Designing a nanobody against isopentenyl-diphosphate Delta-isomerase

The target, isopentenyl-diphosphate Delta-isomerase from Alphaproteobacteria: MITRAEGLDDTPIRRKGRHPPDEQNLILVDANDRAVGSAGKLIVHQRNMRHRAISVLIFDSAGRMLLQRRSAAKYHSGGLWTNACCSHPRPGESPAHAAERRLGEEMGFVVPLSFVCRFQYGAPVGNGLWENEIVHVFSGLYDGEIVPDADGADDFRWQALASIRDDIATRADHYTAWFRLYEKASWFEKQRQAAVP

The starting nanobody, numbered sequentially rather than by an antibody scheme: QVQLQESGGGLVQPGGSLRLSCAASGSPISDYIMGWYRQAPGKQREQVATINRRGKAYYADSVKGRFTISRDNAKNTVYLQMNSLKPEDTAVYYCNARGITYYGKLISSWGQGTQVTVSS

Folding the sequences together gives this model.
Amino acid sequence: MITRAEGLDDTPIRRKGRHPPDEQNLILVDANDRAVGSAGKLIVHQRNMRHRAISVLIFDSAGRMLLQRRSAAKYHSGGLWTNACCSHPRPGESPAHAAERRLGEEMGFVVPLSFVCRFQYGAPVGNGLWENEIVHVFSGLYDGEIVPDADGADDFRWQALASIRDDIATRADHYTAWFRLYEKASWFEKQRQAAVP
Amino acid sequence: QVQLQESGGGLVQPGGSLRLSCAASGSPISDYIMGWYRQAPGKQREQVATINRRGKAYYADSVKGRFTISRDNAKNTVYLQMNSLKPEDTAVYYCNARGITYYGKLISSWGQGTQVTVSS
């Protein structure tokens, strides 16, 4: 059986190793999540500038969470495990749309996403860089095929939430700074409990 | 946009091997995640193997250790080496190319399929 392609889109297929022009600029925000400007991705992390981000938590019906391992080529936190998708909205893009777009780009599927919270954090992330983010966190349920292709990831896995917690307790340095913060947040526990029928 | 043509299917005895090829035209496969899927009569199509643009391969549990996907971007061709074939591998095998536009839209293209039959 041959599945028909999606509707016509004359936009070119994104070439390997190229990024859309607006993925290099991050939305700078004040403490109330109001946009106040933009700046390049590297300088934002070098100067600890507060910016808007998204994170996506994906669970299967067995209560496992989808994790990705960041590529060694990332500016920071290379080789570390984190939730399914972490990225930034493009200028003018809503966090909800960015979450759906990046999930599709990185993992090859789209599911309904529910907003969980805005999560503000700051942390050193190695190599002289910092994260200072207001993160819009989303969650979704998916039991289907994963088609990983994140330029910034080199592996993925499904892992039970109890196993993740145990692993962080013994091997915290295998996980990103922000994922370790997520794991301790009260909203993370709610998502963990909801994923177990 | 990209057009795909599978070949290499056929009848083989259990324990045998086949190599499937998927020749692409119209676009370079280097821009696509490539994959092999299969559909047996009365069953839904299932993923067999995918290989992303960086060359990382992923396999269904039922074929791990027996099947190997590879891509040759210079020949614009993707392959599936199938070893230790079992009757349950009998299916039509389809090549897939999945691309992502600059605006994040997922585009899939499929081949016509090639029959693999594993029977004694």
């Amino acid at each position: 059986m041959i599945t028909r392609a999606e509707g016509l889109d004359d936009t070119p297929i994104r070439r390997k190793g190229r990024h859309p022009p607006d993925e290099q600029n991050l939305i700078l925000v004040d403490a109330n999540d109001r946009a106040v400007g933009s700046a390049g991705k590297l300088i934002v992390h070098q100067r600890n500038m507060r910016h808007r981000a998204i994170s996506v938590l994906i669970f299967d019906s067995a209560g496992r969470m989808l994790l990705q391992r960041r590529s060694a080529a990332k500016y920071h936190s290379g080789g570390l495990w984190t939730n399914a998708c972490c990225s930034h909205p493009r200028p003018g893009e809503s966090p909800a749309h960015a979450a759906e777009r990046r999930l599709g780009e990185e993992m090859g599927f789209v599911v309904p996403l529910s907003f969980v919270c805005r999560f503000q954090y700051g942390a050193p992330v190695g190599n002289g860089l910092w994260e200072n983010e207001i993160v819009h966190v989303f969650s979704g349920l998916y039991d289907g095929e994963i088609v990983p292709d994140a330029d910034g990831a080199d592996d993925f896995r499904w892992q039970a939430l109890a196993s993740i917690r145990d692993d962080i307790a013994t091997r915290a340095d295998h996980y990103t700074a922000w994922f370790r913060l997520y794991e301790k947040a009260s909203w993370f526990e709610k998502q963990r409990q909801a994923a177990v029928p | 946009q990209v057009q795909l043509q599978e070949s290499g299917g056929g009848l083989v005895q259990p324990g045998g091997s086949l190599r499937l090829s998927c020749a692409a035209s119209g676009s370079p496969i280097s821009d696509y995640i490539m994959g092999w899927y299969r559909q047996a009569p009365g069953k839904q199509r299932e993923q067999v193997a995918t290989i992303n643009r960086r060359g990382k391969a992923y396999y269904a549990d039922s074929v791990k250790g027996r099947f190997t996907i590879s891509r040759d971007n210079a020949k614009n061709t993707v392959y599936l080496q199938m070893n230790s074939l079992k009757p349950e591998d009998t299916a039509v095998y389809y090549c897939n190319a999945r691309g992502i536009t600059y605006y994040g839209k997922l585009i899939s293209s499929w081949g016509q399929g090639t029959q693999v039959t594993v029977s004694s």

All structures and binding effects here are computed predictions, not measurements.

Is Gly99Glu, in the binder's CDR3, predicted to be an improvement or a regression over the starting design, our first incumbent? A regression. Gly99 only grazes the target's Ile13, and with glutamate the model cannot place the binder reliably. A long, charged side chain probably fits poorly beside that hydrophobic residue.

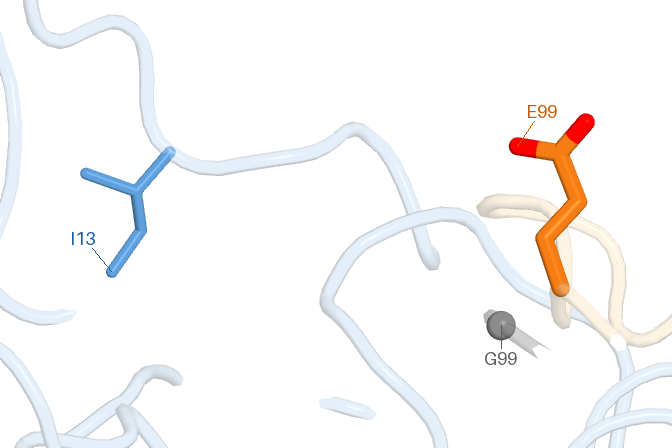
Gly99Glu beside the target's Ile13, with the old side chain in gray, the new one in orange and target residues in blue. Here and below, any dashes link polar atoms that lie close in one sampled model; the text counts only contacts that most of the models share.

What does Tyr58Lys, in CDR2, do to predicted affinity? Affinity decreases. The binder's Tyr58 rests against the target's Pro148 and Phe156, while the lysine design finds no dependable pose. Proline and phenylalanine make good partners for an aromatic ring, and a flexible, charged chain is presumably a poor substitute.

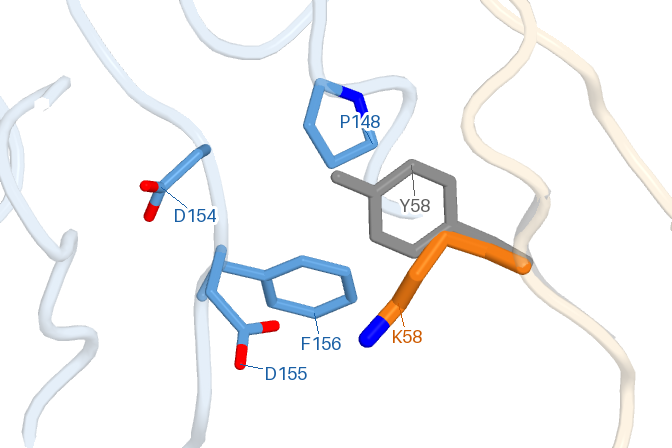
Tyr58Lys laid onto the earlier pose, near the target's Pro148, Asp154, Asp155 and Phe156.

Is Tyr58Asp modelled as a tighter or a looser binder than the incumbent? Looser. Again the ring that covers the target's Pro148 and Phe156 is gone, and no convincing complex emerges. Since both charges fare worse, the loss of the ring is the likelier cause.

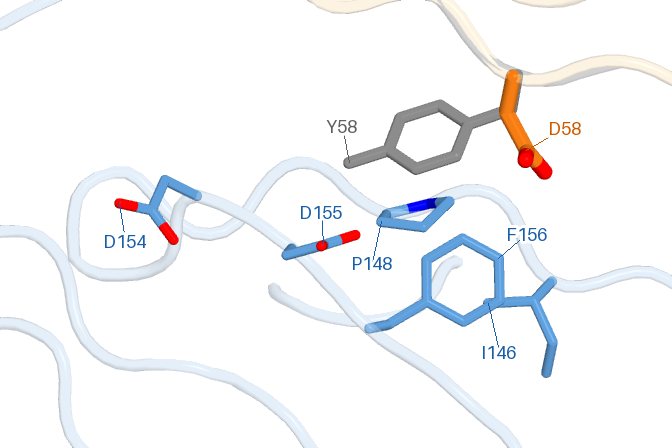
Tyr58Asp laid onto the earlier pose, near the target's Pro148, Asp154 and Phe156.

True or false: Arg54His+Thr101Ser+Tyr103Asp+Leu106Ile changes predicted binding very little. False; it improves greatly, and this design becomes the incumbent. In CDR2, Arg54 only brushed the target's Ala150 and Asp151, whereas histidine hydrogen-bonds to the backbone of Asp149 and lies against Asp149 and Asp151.

The CDR3 mutations all lighten their contacts. Ser101 gives up threonine's hydrogen bond to the target's Asp9, Asp103 loses tyrosine's packing on Thr11, and Ile106 only skims Gly108 and Tyr142, where leucine sat against Gly104 and Gly108. The pose also shifts, letting the binder's Asn52 and Tyr58 hydrogen-bond to the target backbone at Ala150 and Ala153, respectively. A better-seated CDR2 may explain the gain, but this design alone cannot credit any one mutation.

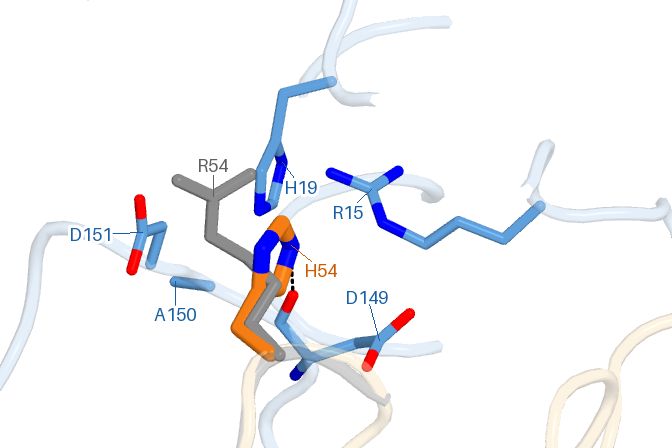
Arg54His near the target's Asp149, Ala150 and Asp151, with the old binder laid onto the new pose.

Suppose we could order Thr50Ser+Arg53Lys+Tyr58Asn+Arg98Ser: should we expect it to bind better or worse than the incumbent? Far worse, and it has no trustworthy pose. In the incumbent, Thr50 and Arg98 both touch the target's Val147, Arg98 hydrogen-bonds to the backbone of Glu145, Arg53 forms a salt bridge with Asp149, and Tyr58 covers Pro148 and Phe156. Every replacement is smaller, so several supports probably weaken together, though we cannot divide the blame.

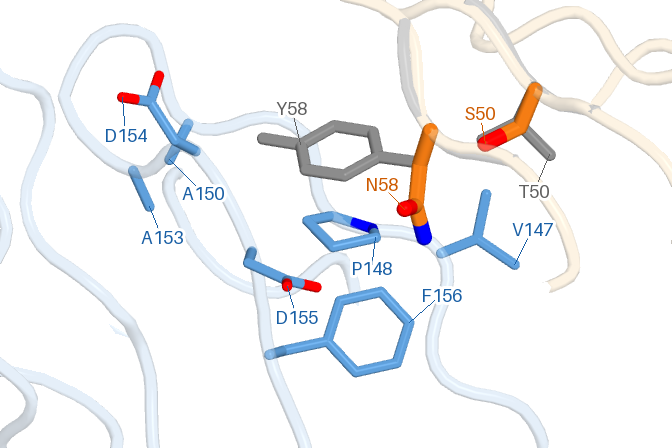
Tyr58Asn and Thr50Ser laid onto the earlier pose, near the target's Val147, Pro148 and Phe156.

Is predicted binding gained or reduced with Arg98Lys, in CDR3? Sharply reduced. The binder's arginine hydrogen-bonds to the target's Glu145 backbone and leans on Val147; with lysine, the placement of the binder becomes uncertain. The charge is preserved, which suggests that the site depends on arginine's reach and its flat, hydrogen-bonding guanidinium group.

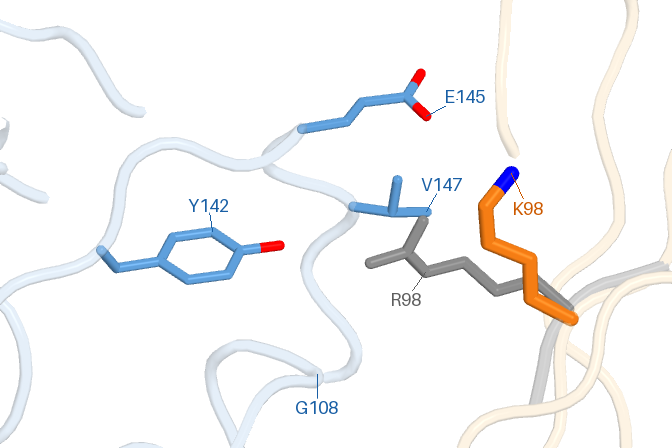
Arg98Lys laid onto the earlier pose, near the target's Gly108, Glu145 and Val147.

Does Asp103Asn, in CDR3, come out as a predicted improvement or a regression? An improvement, and we carry it forward. Aspartate had no lasting contact with the target, and asparagine merely grazes Arg14. Elsewhere, the binder's Tyr58 and Ile107 lose their packing on the target's Asp154 and Pro12. Removing a negative charge may help, but the contacts do not explain the gain.

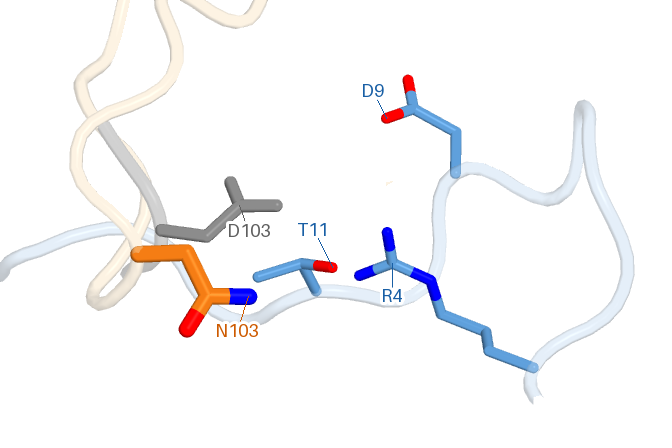
Asp103Asn with the target's Arg4, Asp9 and Thr11.

How does Ile100Val, also in CDR3, affect computed affinity? It lowers it. Isoleucine nestles against the target's Arg14, Gly104, Gly108 and Phe109. Valine keeps the backbone-to-backbone hydrogen bond with Arg14, but packs only against Gly108. One methylene shorter, it seems to underfill this hollow, and a new salt bridge from the binder's Arg98 to the target's Glu145 does not make up the difference.

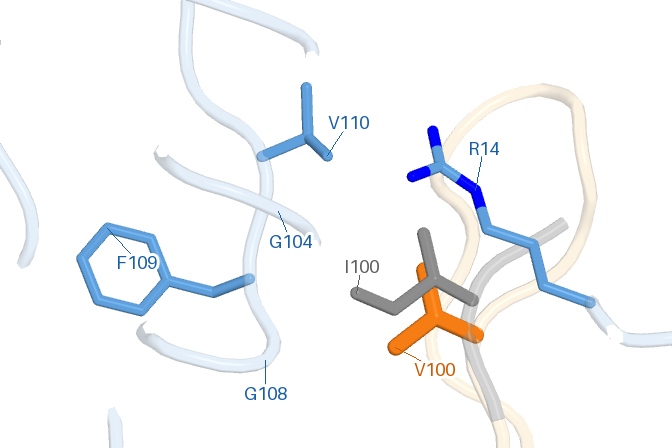
Ile100Val among the target's Arg14, Gly104, Gly108, Phe109 and Val110.

Should we expect Lys56Arg, in CDR2, to bind more tightly or more loosely? Much more loosely. The binder's lysine lies against the target's Asp154, and the arginine design yields no reliable pose. Arginine ordinarily pairs well with aspartate, so the old contact does not account for this; the bulkier tip may simply be hard to accommodate.

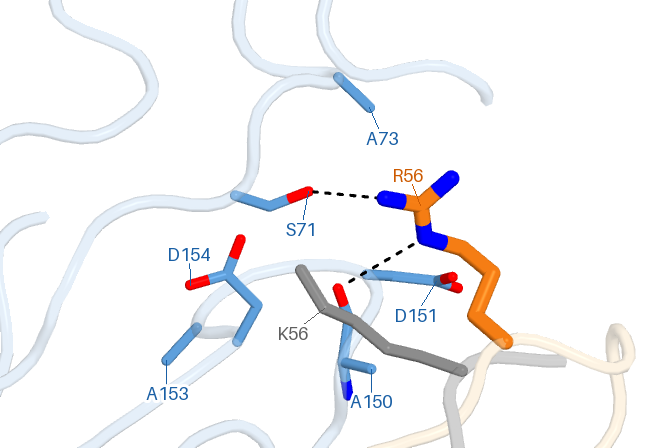
Lys56Arg near the target's Asp151, Ala153 and Asp154.

True or false: His54Arg+Lys56Arg+Gly99Ala+Ile100Thr leaves modelled binding about where it is. False; it deteriorates badly, and no credible pose remains. The mutations remove the histidine that bonds to the target's Asp149 backbone, replace the lysine beside Asp154, add a methyl group near Ile13, and put a smaller, polar residue in the hollow by Phe109. Lys56Arg already causes a large predicted loss alone, so we learn little about the others individually.

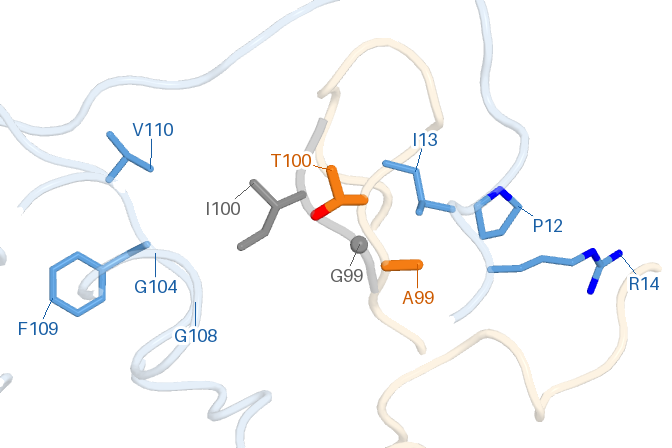
Ile100Thr and Gly99Ala near the target's Ile13, Arg14, Gly104, Gly108 and Phe109.

If we ordered His54Arg on its own, would we expect better or worse binding? Much worse. The binder's histidine touches the target's Lys16, Ala150 and Asp151 and hydrogen-bonds to the Asp149 backbone. Arginine keeps only the contact with Asp151, and the binder's Lys56 moves from Asp154 to Asp151. This reversal isolates position 54 and suggests that histidine contributed to the earlier large gain. Even beside acidic residues, a compact ring that fits appears more valuable than a positive charge.

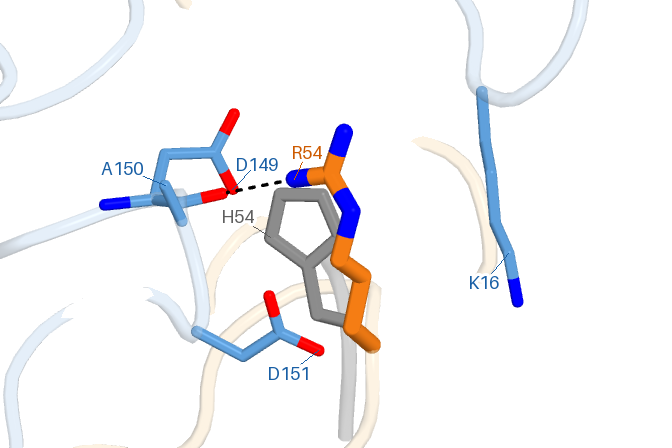
His54Arg beside the target's Lys16, Asp149, Ala150 and Asp151.

Does Asp31Leu+Ile100Ala+Ser101His+Lys105Glu gain or lose predicted binding? It loses a great deal, and the model settles on no clear arrangement. In the incumbent, Asp31 of CDR1 meets the target's Arg15, Ile100 fills its hollow, Ser101 hydrogen-bonds to Arg14 through its own backbone, and Lys105 has no consistent partner. Given the valine result, alanine at 100 is a suspect, as is losing the acid beside Arg15, but neither is tested alone.

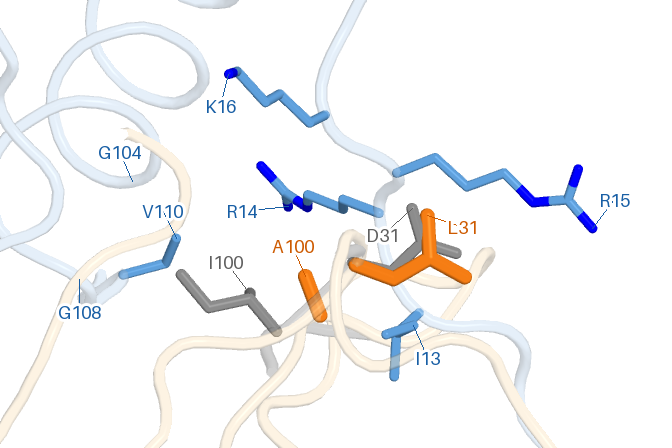
Ile100Ala and Asp31Leu laid onto the earlier pose, near the target's Arg14, Arg15, Gly104 and Gly108.

Is Asn52Lys, in CDR2, a computed improvement or a regression? A large regression. The binder's asparagine hydrogen-bonds to the target backbone at Pro148 and Ala150 while resting on Asp149; lysine leaves the pose unresolved. The nearby acids might seem to invite a positive charge, but lysine is probably too long to reproduce the short amide's bonds.

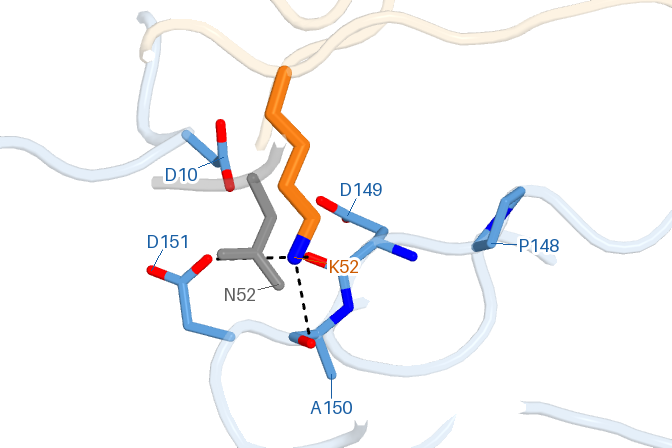
Asn52Lys near the target's Pro148, Asp149, Ala150 and Asp151.

What happens to predicted affinity with Gly99Val? It decreases. Valine does pack against the target's Ile13, which glycine hardly reaches, and salt bridges appear from the binder's Lys64 and Arg98 to Asp155 and Glu145, respectively. However, the binder's Tyr32 loses its packing on Ile13, Arg53 on Asp149, and Ile100 on Gly104. The branched side chain seems to win its contact by displacing others.

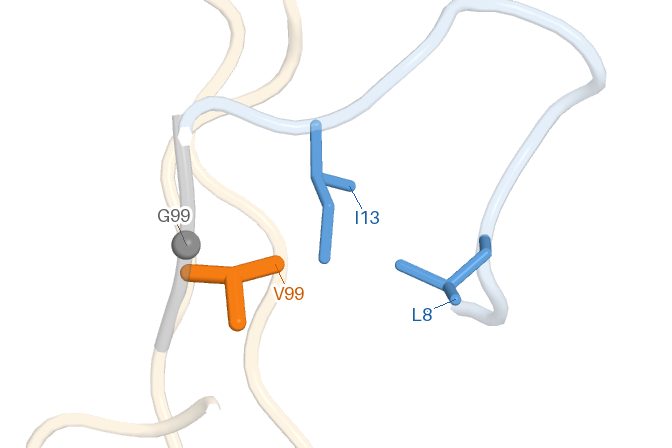
Gly99Val beside the target's Leu8 and Ile13.

Is Arg53Asn, in CDR2, predicted to be tighter or looser? Far looser, with no well-defined complex. The binder's Arg53 ties two stretches of the target together, hydrogen-bonding to the Arg14 backbone and lying along Lys16 while forming a salt bridge with Asp149. Short, neutral asparagine cannot form that bridge and probably cannot span the gap.

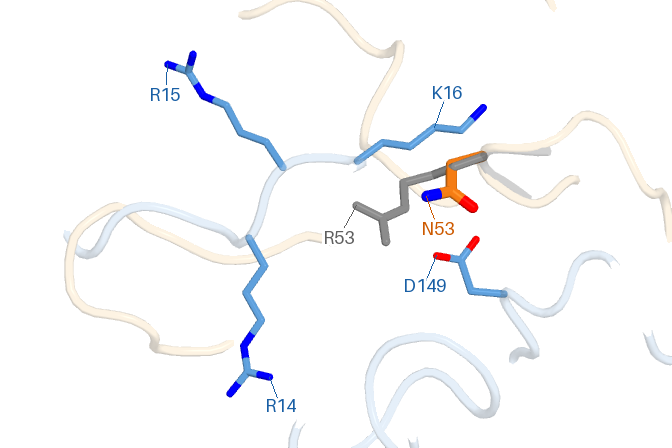
Arg53Asn laid onto the earlier pose, near the target's Arg14, Lys16 and Asp149.

True or false: Gly99Ala on its own makes little difference to computed binding. False; binding improves, and we have a new incumbent. Alanine turns glycine's faint touch on the target's Ile13 into real packing. The binder's Tyr102 and Ile107 lose their packing on Ile13, but its Asp31 and Arg98 gain salt bridges to Arg15 and Glu145, respectively, and the Tyr102 backbone bonds to Arg14. A methyl group apparently fits where valine and glutamate are too large. Its earlier appearance in a much poorer combination shows how companions can mask a useful mutation.

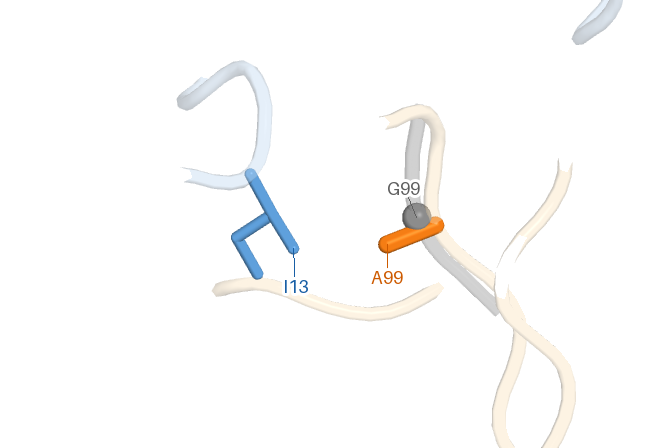
Gly99Ala beside the target's Ile13.

This design is the best overall. It carries Arg54His+Gly99Ala+Thr101Ser+Tyr103Asn+Leu106Ile relative to the start, has a confidently modelled interface, and is predicted to bind far better.

Its sequence: QVQLQESGGGLVQPGGSLRLSCAASGSPISDYIMGWYRQAPGKQREQVATINRHGKAYYADSVKGRFTISRDNAKNTVYLQMNSLKPEDTAVYYCNARAISYNGKIISSWGQGTQVTVSS

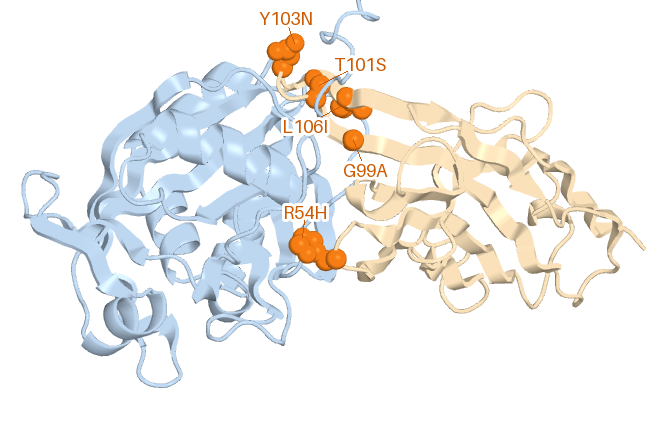
The final complex, with the target in pale blue, the binder in pale orange and side chains that differ from the start as orange spheres.

So what does this target want from a binder? Along its acidic loop and the adjoining strand, from Glu145 to Phe156, the predictions favor precisely shaped partners: Asn52 and His54 for backbone hydrogen bonds, Arg53 for Asp149, Lys56 for Asp154, an aromatic Tyr58 over Pro148 and Phe156, and Arg98 for Glu145 and Val147. Around the target's Pro12 to Arg15, they favor a small Ala99 against Ile13 and a full-sized Ile100 that bonds to the Arg14 backbone and fills the hollow by Gly104, Gly108 and Phe109. At the binder's position 103, neutral asparagine is preferred to aspartate.

The predictions argue against bulk at 99, a smaller side chain at 100 and charged replacements for Tyr58. They also discourage exchanging lysine and arginine at 56 or 98, or adding long, positive side chains at 52 or 54 just because the target is acidic there. On this surface, fit appears to count for more than charge alone.